# Refining a minibinder against a MarR family regulator

Our target is a MarR family winged helix-turn-helix transcriptional regulator from Fodinicola.

Target sequence: MGESAAKLKVQPGIDPDLPGRLRIAISRISHRLRLQAQTDDMTPTRLSTIAVVEKSGPLRLGDLAARVGTSAPTMSRIVDWLLQQGYVDRWPDPDDQRAGLIGIAPRGSAWIAEIRTRNAGYLADKLAMLTDAELAALAAAVPVLERIAAESETQP

Starting binder: SEKEEIRELEQFASGFFEEDHEPMRKLYEKAVEKARNGELSLEKLYQAYDLVVNGPGSKKAAEAIAKIVA

The two are predicted to dock like this:
């Protein structure tokens, strides 16, 4: 394998299209992972709600509604369904008994774990199609992606 | 194909629209139509899509999508 004058393009320079290409690649993969979770009864909004409660709960209804991107009345109906099905639990907020906290319940944890398994399987199948060089490059990129994601701290 | 991907993004996002999401829904549908007509890139459509499915709430998402389709 020879290095040629065309290899000047492999110098570590920033492709001006890299941010956009990265965003769309991430969005396409994320969309495919969401498709793995879809069923007739688990609407995308219901699934998104379970995921937010699992990741960030316990939450008050208003905070949950804001994170999912819907009104409090709409979130109340979604939460009622999730409660009835056993995906979440609700209990009084110790700091304000008029408010409720919504947290993940055992069926919700199990559902999220199952989705993670399906997503890992989907990704493993895709990774198996890669060359050794492609896999190595992707593996090296993962810590960088993790650092970028962590830099979105809540600090101003 | 790009046409199939646009259709897929339209259909999946529709499951996120609730009764009180009309401004966001209308603006997203405009983004889809512009992408279908070649007036909006697929990258921009994915930005609008992410605002619907992962976004900051329907009002803020509508405002951001309005800028995307402007």
């Amino acid at each position: 394998m020879g290095e040629s004058a065309a290899k000047l393009k492999v110098q570590p320079g920033i492709d001006p299209d890299l941010p956009g290409r990265l965003r769309i690649a991430i969005s396409r993969i994320s969309h495919r992972l969401r498709l793995q979770a879809q069923t007739d009864d688990m609407t995308p909004t219901r699934l998104s709600t379970i995921a937010v409660v699992e990741k960030s709960g316990p939450l008050r209804l208003g905070d949950l509604a804001a994170r999912v991107g819907t009104s409090a009345p709409t979130m109340s109906r979604i939460v009622d369904w999730l409660l009835q099905q056993g995906y979440v639990d609700r209990w009084p907020d110790p700091d304000d008994q008029r408010a409720g906290l919504i947290g993940i319940a055992p069926r919700g944890s199990a559902w999220i774990a199952e989705i993670r398994t399906r997503n890992a399987g989907y990704l493993a199948d895709k990774l198996a199609m890669l060359t050794d060089a492609e896999l190595a490059a992707l593996a090296a990129a993962v810590p960088v992606l993790e650092r970028i994601a962590a830099e979105s701290e809540t600090q101003p | 194909s790009e046409k199939e991907e646009i259709r897929e993004l339209e259909q999946f996002a529709s499951g996120f629209f609730e009764e009180d999401h009309e401004p966001m829904r209308k603006l997203y549908e405009k983004a889809v139509e512009k992408a279908r007509n070649g007036e909006l890139s697929l990258e921009k459509l994915y930005q609008a899509y992410d605002l619907v499915v992962n976004g900051p709430g329907s009002k803020k998402a509508a405002e951001a999508i309005a800028k995307i389709v402007a």

Nobody has measured binding here: every structure and outcome is a computed prediction.

## Round 1: Phe12Tyr and Gln47Glu

We begin with Phe12Tyr in binder helix 1 and Gln47Glu in helix 3, and the pair ranks better than the start. Tyr12 keeps the old ring's contacts with target His31, Arg34, Leu35, Gln38 and Pro44, and adds a hydrogen bond to the Arg34 backbone. Glu47, like the glutamine, lies against target Arg23, whose charge may suit it. Either could be helping, and both enter our baseline.

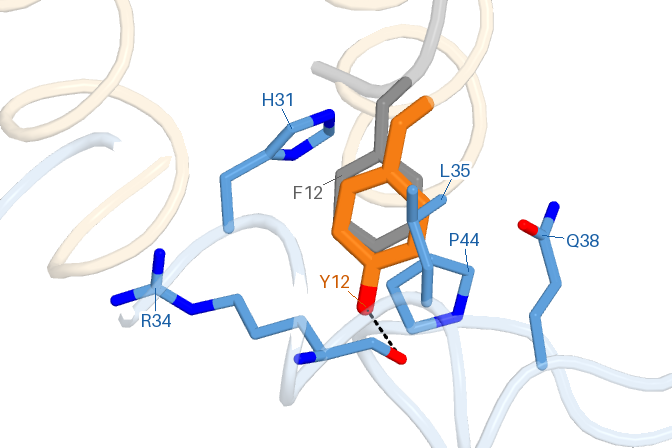
Phe12Tyr, with the old side chain gray, the new one orange, and target His31, Arg34, Leu35, Gln38 and Pro44 blue. Dashes in these pictures mark polar contacts in a single prediction; the discussion ignores those that don't recur across predictions.

## Round 2: Glu8Tyr and Phe16Val

Next come Glu8Tyr and Phe16Val in helix 1, and predicted binding is far weaker. In the baseline, Glu8 forms a salt bridge with target Arg32, while Phe16 rests on target Pro44 and Thr45. The variant cannot be placed reliably, so the lost charge pair is only a suspect. We keep neither mutation.

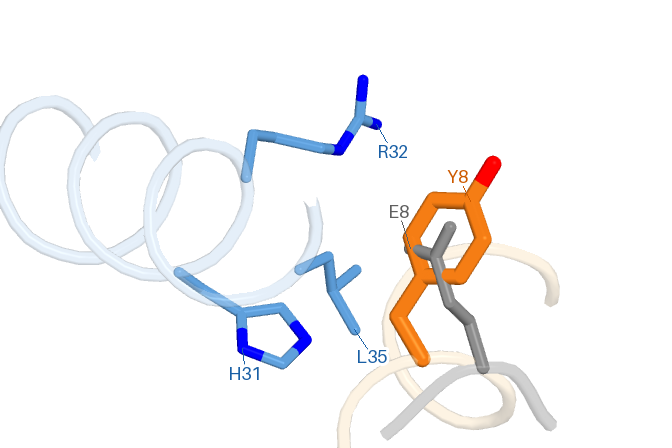
Glu8Tyr beside target His31, Arg32 and Leu35.

## Round 3: Glu19Leu and Asp20Ser

In the loop after helix 1, Glu19Leu with Asp20Ser ranks worse. Both acids pair with target Arg77 in the baseline, and Asp20 also hydrogen-bonds to target Thr74. Leu19 instead meets target Thr45 and Thr70, while Ser20 finds no lasting partner. The new packing apparently fails to repay the polar losses, so the acids stay.

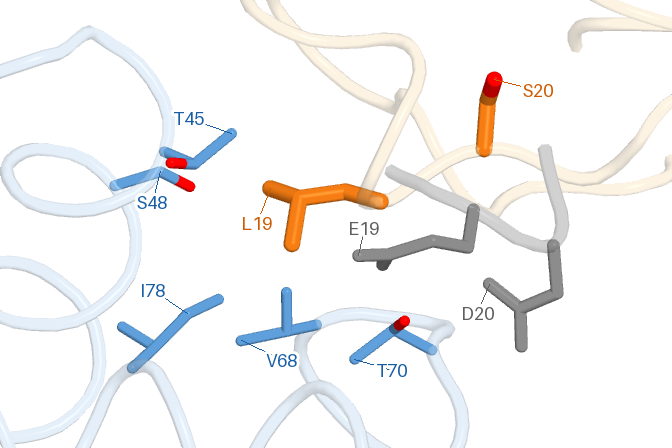
Glu19Leu and Asp20Ser near target Thr45, Val68 and Thr70, with the old binder overlaid on the new pose.

## Round 4: Phe16Ile and Leu42Gln

Combining Phe16Ile with Leu42Gln in helix 3 is predicted to be harmful. Ile16 still touches target Pro44 and keeps its backbone hydrogen bond to target Thr45, but stops packing against that threonine. Position 42 only grazes target Ile24 and Arg28 either way. A backbone bond between binder Gly57 and target Gly69 also goes, and we cannot divide the blame.

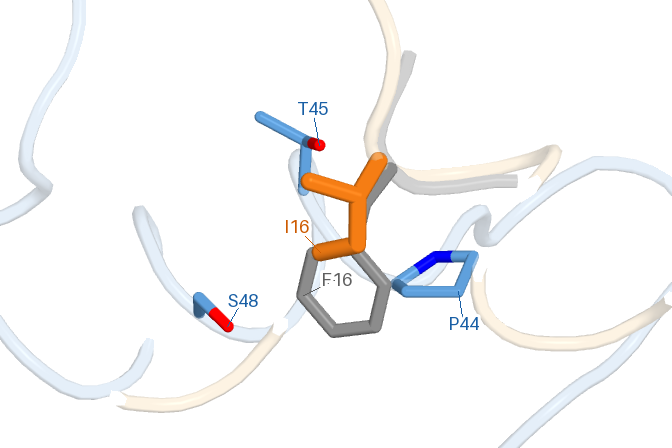
Phe16Ile with target Pro44, Thr45 and Ser48.

## Round 5: Leu42Met

What about Leu42Met alone? Predicted binding is weaker. Methionine skims target Ile24 and Arg28 just as leucine does, so local contacts explain little. Farther away, binder Asn54 gains a hydrogen bond to target Arg34, but backbone bonds to target Thr45 and Gly69 disappear, perhaps because the binder sits differently.

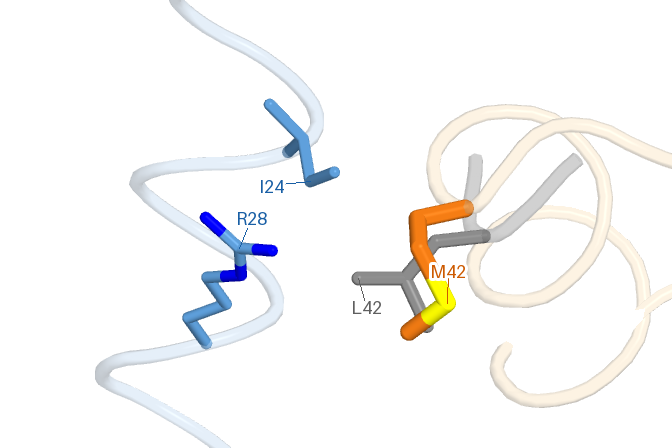
Leu42Met next to target Ile24 and Arg28.

## Round 6: Glu5Asp and Glu8Asp

Glu5Asp and Glu8Asp shorten two acids on helix 1, and the design ranks far worse. The glutamates form salt bridges with target Arg28 and Arg32, respectively. Aspartate keeps the charge but is one carbon shorter, so reach may matter, although we have no trustworthy pose to check that against.

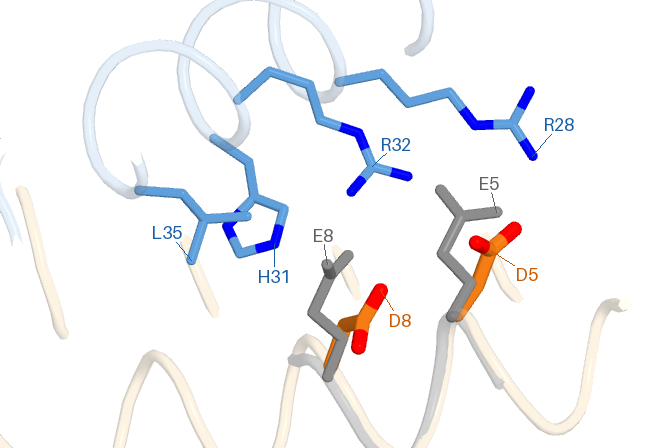
Glu5Asp and Glu8Asp near target Arg28 and Arg32, with the variant overlaid on the earlier pose.

## Round 7: Tyr46Met

Tyr46Met, in helix 3, is predicted to be very harmful. The tyrosine lies across target Ile24, Ser27 and Arg28, and with methionine no convincing complex emerges. Here we can pin the loss on one position. A broad, rigid ring probably covers this stretch of target helix in a way a flexible chain cannot.

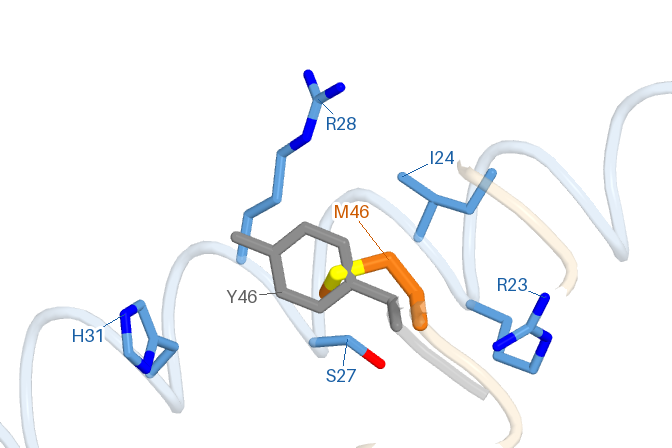
Tyr46Met facing target Ile24, Ser27 and Arg28.

## Round 8: Tyr46Ala and Glu47Gly

With Tyr46Ala and Glu47Gly, predicted binding is far weaker, and the binder's placement becomes uncertain. Alanine removes the ring that covers target Ile24, Ser27 and Arg28. Glycine removes the side chain beside target Arg23 and may loosen helix 3. Given round 7, losing the ring could be enough.

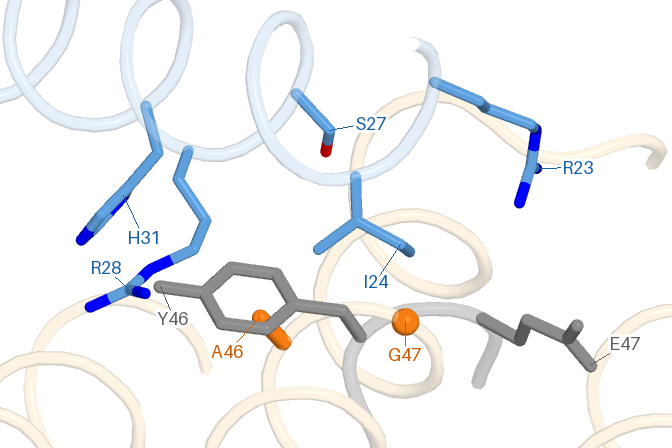
Tyr46Ala and Glu47Gly opposite target Arg23, Ile24, Ser27 and Arg28.

## Round 9: Asp50Gly and Pro56Gln

Now take Asp50Gly in helix 3 and Pro56Gln in the following loop: together they rank worse. Glycine gives up a salt bridge to target Arg23 and a hydrogen bond to target Ser27. Position 56 trades faint contact with target Val68 and Gly69 for faint contact with Arg67. Binder Glu47 takes over the Arg23 bridge, but that seems insufficient, especially with bonds to target Gly69 and Thr70 also lost.

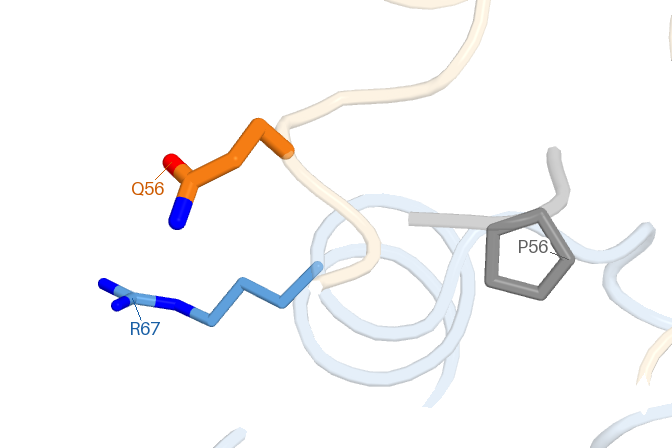
Pro56Gln near target Arg67, with the old binder overlaid on the new pose.

## Round 10: Glu18Tyr

Back in the first loop, Glu18Tyr is predicted to be harmful. Glutamate rests on target Thr74, while tyrosine spreads over Thr45 and Ile78 as well. Notice, though, that binder Phe16 and Gly57 lose their backbone bonds to target Thr45 and Gly69. The bulky ring may buy its extra packing by displacing other parts of the binder.

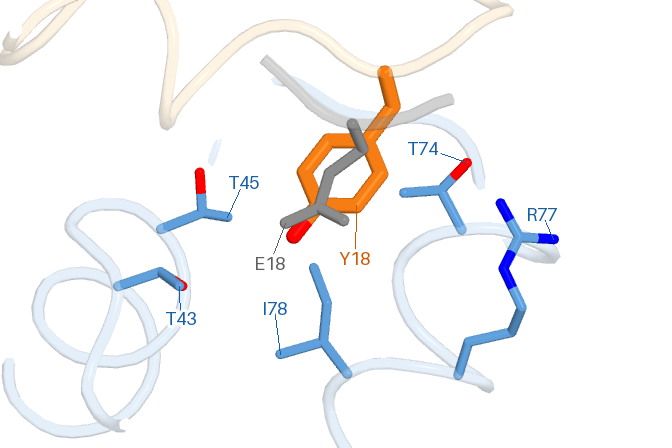
Glu18Tyr among target Thr45, Thr74, Arg77 and Ile78.

## Round 11: Pro56Leu

With Pro56Leu, predicted binding is stronger. Both residues merely brush target Val68 and Gly69, so direct contact does not explain it. Binder Asp20 and His21 gain hydrogen bonds to the backbones of target Ser71 and Gly69, while other contacts, including the bond from binder Gly57, fall away. Perhaps removing proline's constraint lets the loops settle differently. Leu56 joins the baseline.

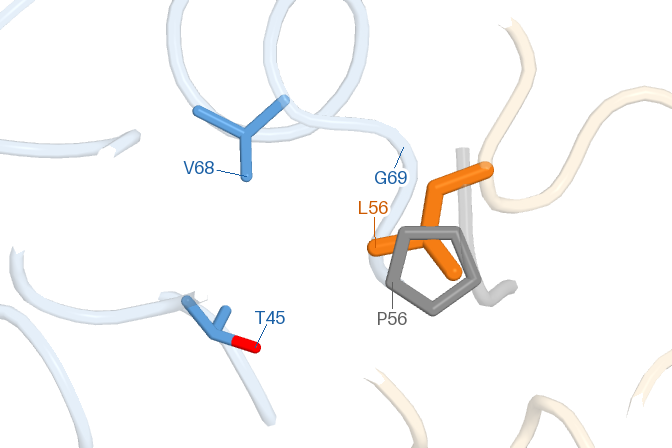
Pro56Leu alongside target Thr45, Val68 and Gly69.

## Round 12: Tyr12Gln and Leu56Gln

Tyr12Gln with Leu56Gln ranks far worse than this new baseline. Gln12 holds on to target His31 but gives up Arg34, Leu35, Gln38 and Pro44. Gln56 actually packs more closely on target Val68 and Gly69. The missing ring is the likelier culprit, though the two mutations are not separated.

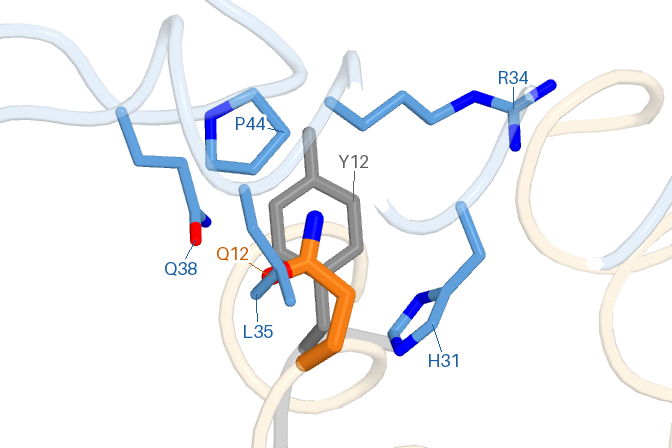
Tyr12Gln with target His31, Arg34, Leu35, Gln38 and Pro44.

## Round 13: Glu5His and Gly57Ala

Glu5His and Gly57Ala together weaken predicted binding. The salt bridge from Glu5 to target Arg28 gives way to glancing contact with Arg28 and Arg32, as we might expect of a mostly neutral histidine. In the loop, Ala57 sits closer against target Gly69, apparently without compensating.

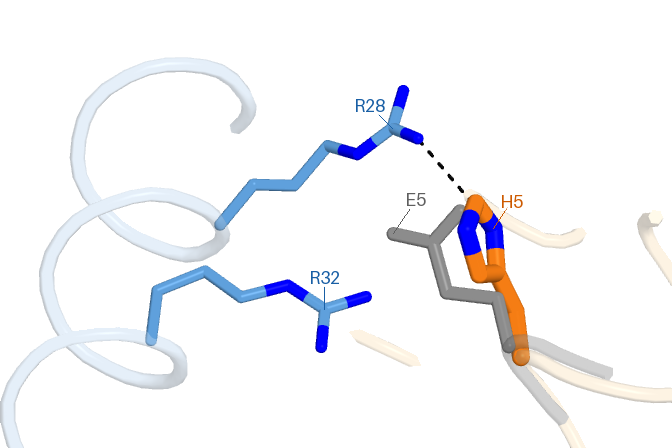
Glu5His beside target Arg28 and Arg32.

## Round 14: Tyr12Glu and Asp50Ser

The pairing of Tyr12Glu and Asp50Ser is predicted to be very harmful. Glu12 hydrogen-bonds to target His31 and Gln38 and still meets Arg34, but leaves Leu35 and Pro44. Ser50 drops the bond to target Ser27. Both changes could contribute, and the new hydrogen bonds do not rescue the design.

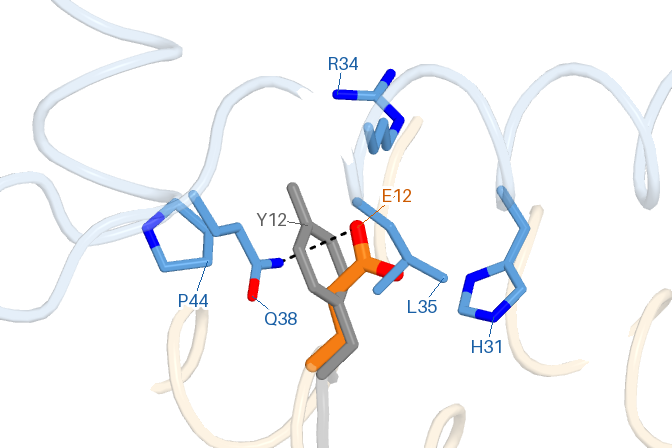
Tyr12Glu among target His31, Arg34, Leu35, Gln38 and Pro44.

## Round 15: Glu8Asp, Leu42Met and Tyr46Arg

Glu8Asp, Leu42Met and Tyr46Arg arrive together and rank far worse, with no dependable pose. Binder Glu8 and Leu42 are marginal contacts in this baseline, whereas Tyr46 covers target Ile24, Ser27, Arg28 and His31. Arginine there would bring positive charge to an already positive surface. Remember, though, that Leu42Met ranks worse even alone.

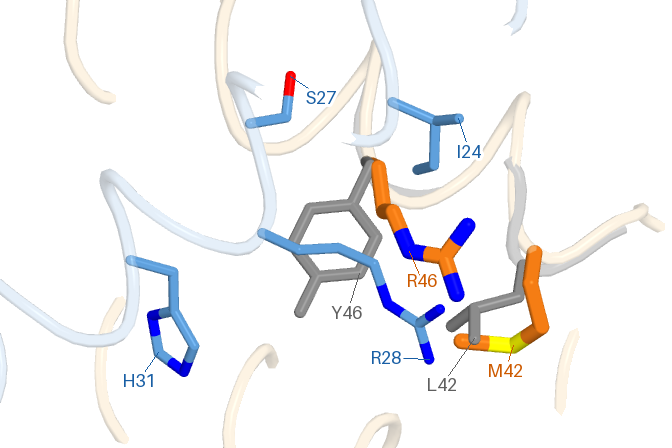
Tyr46Arg and Leu42Met near target Ile24, Ser27, Arg28 and His31, with the variant overlaid on the earlier pose.

## Round 16: Asp20Thr and Leu56Val

Two loop mutations, Asp20Thr and Leu56Val, make predicted binding far weaker. Asp20 hydrogen-bonds to target Ser71, including its backbone, and to Thr74; threonine holds none of this. Val56 drifts from target Val68 and Gly69 to graze Arg67. As in round 3, a small hydroxyl side chain looks like a poor substitute for the carboxylate, though neither round isolates it.

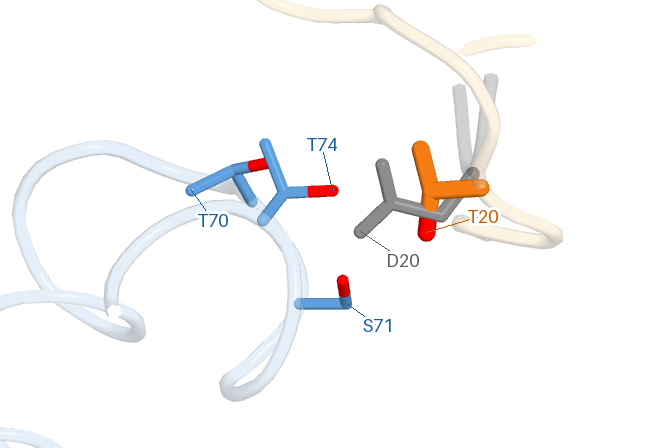
Asp20Thr next to target Thr70, Ser71 and Thr74.

## Round 17: Tyr12Met, Glu47Asp and Leu56Phe

The trio Tyr12Met, Glu47Asp and Leu56Phe ranks far worse. Asp47 turns packing against target Arg23 into a salt bridge, and Phe56 settles onto target Val68 and Gly69. But Met12 misses target Pro44, and binder Phe16 and His21 lose their bonds to target Thr45 and Gly69. Those losses may outweigh the gains.

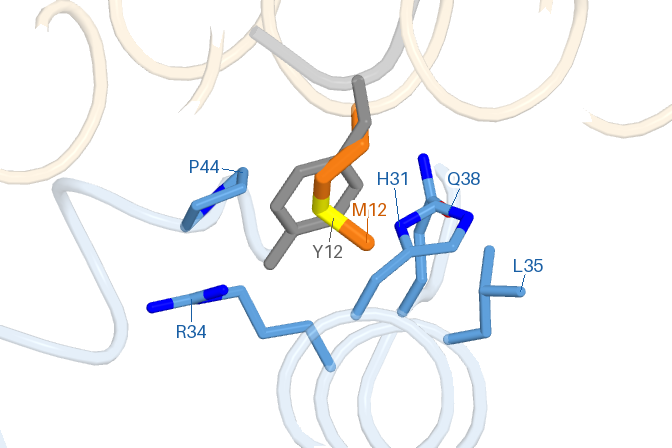
Tyr12Met facing target His31, Arg34, Leu35, Gln38 and Pro44.

## Round 18: Val53Ile

Val53Ile, in helix 3, is predicted to be harmless, ranking about the same. Either branched side chain leans on target Arg34, and the extra carbon finds no new partner. The baseline keeps valine.

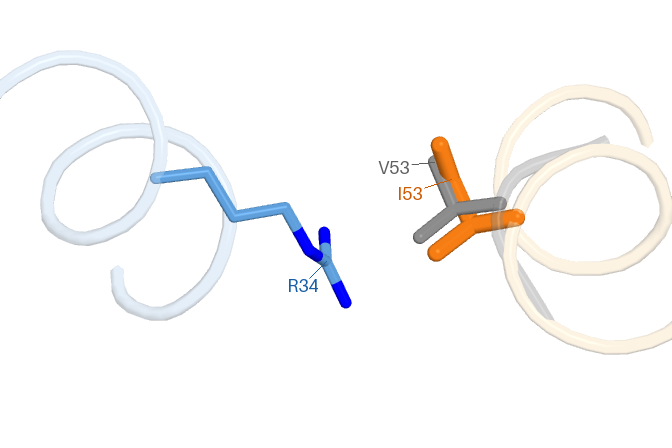
Val53Ile against target Arg34.

## Round 19: Gly15Lys, Phe16Val and Gly55Glu

Gly15Lys and Phe16Val in helix 1, with the loop mutation Gly55Glu, are predicted to be helpful. Lys15 trades glycine's backbone bond to target Thr45 for a hydrogen bond to Gln38 and packing on Pro44. Val16 preserves the contacts with target Pro44 and Thr45, and position 55 still has no steady partner. Elsewhere, binder Asn54 gains a bond to target Arg34, while binder Tyr12 leaves target His31 and Leu35.

Lys15 is a plausible source of the gain, but the credit belongs to the set, and we keep all three. Valine's acceptance here also points toward Glu8Tyr as the trouble in round 2.

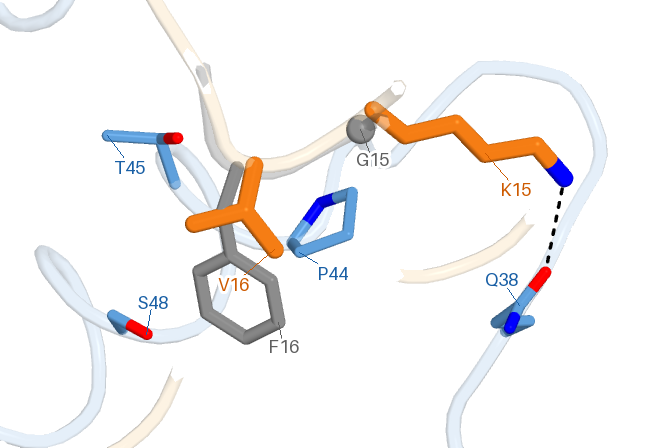
Gly15Lys and Phe16Val with target Gln38, Pro44, Thr45 and Ser48.

## What the predictions favor

Our best design carries Phe12Tyr, Gly15Lys, Phe16Val, Gln47Glu, Gly55Glu and Pro56Leu. It ranks far better than the start, and its interface is predicted with confidence.

Final binder: SEKEEIRELEQYASKVFEEDHEPMRKLYEKAVEKARNGELSLEKLYEAYDLVVNELGSKKAAEAIAKIVA

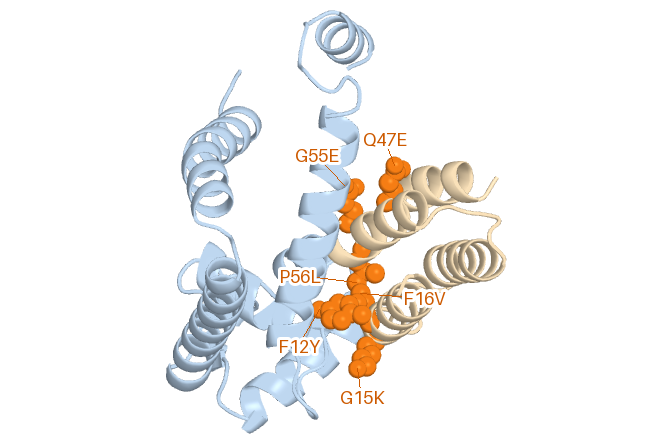
The final complex, with the target pale blue, the binder pale orange and side chains that differ from the start as orange spheres.

So what does this target want? The predictions favor two aromatic anchors on the binder: Tyr46 across target Ile24, Ser27, Arg28 and His31, and Tyr12 against target Arg34, Gln38 and Pro44. Only position 46 is tested alone, so its case is the firmer.

Around these, they favor acids of suitable length: binder Glu5 and Glu8 reaching target Arg28 and Arg32, Asp50 at target Ser27, and Asp20 at target Ser71 and Thr74. Binder Lys15 and Val16 fit together near target Pro44, leucine outranks proline at 56, and position 53 accepts valine or isoleucine.

They disfavor replacing either ring with a nonaromatic side chain, shortening or neutralizing those acids, and placing methionine at 42 or tyrosine at 18. Much of that evidence comes from combined mutations, but one pattern recurs: designs that add packing while giving up established polar contacts usually rank worse.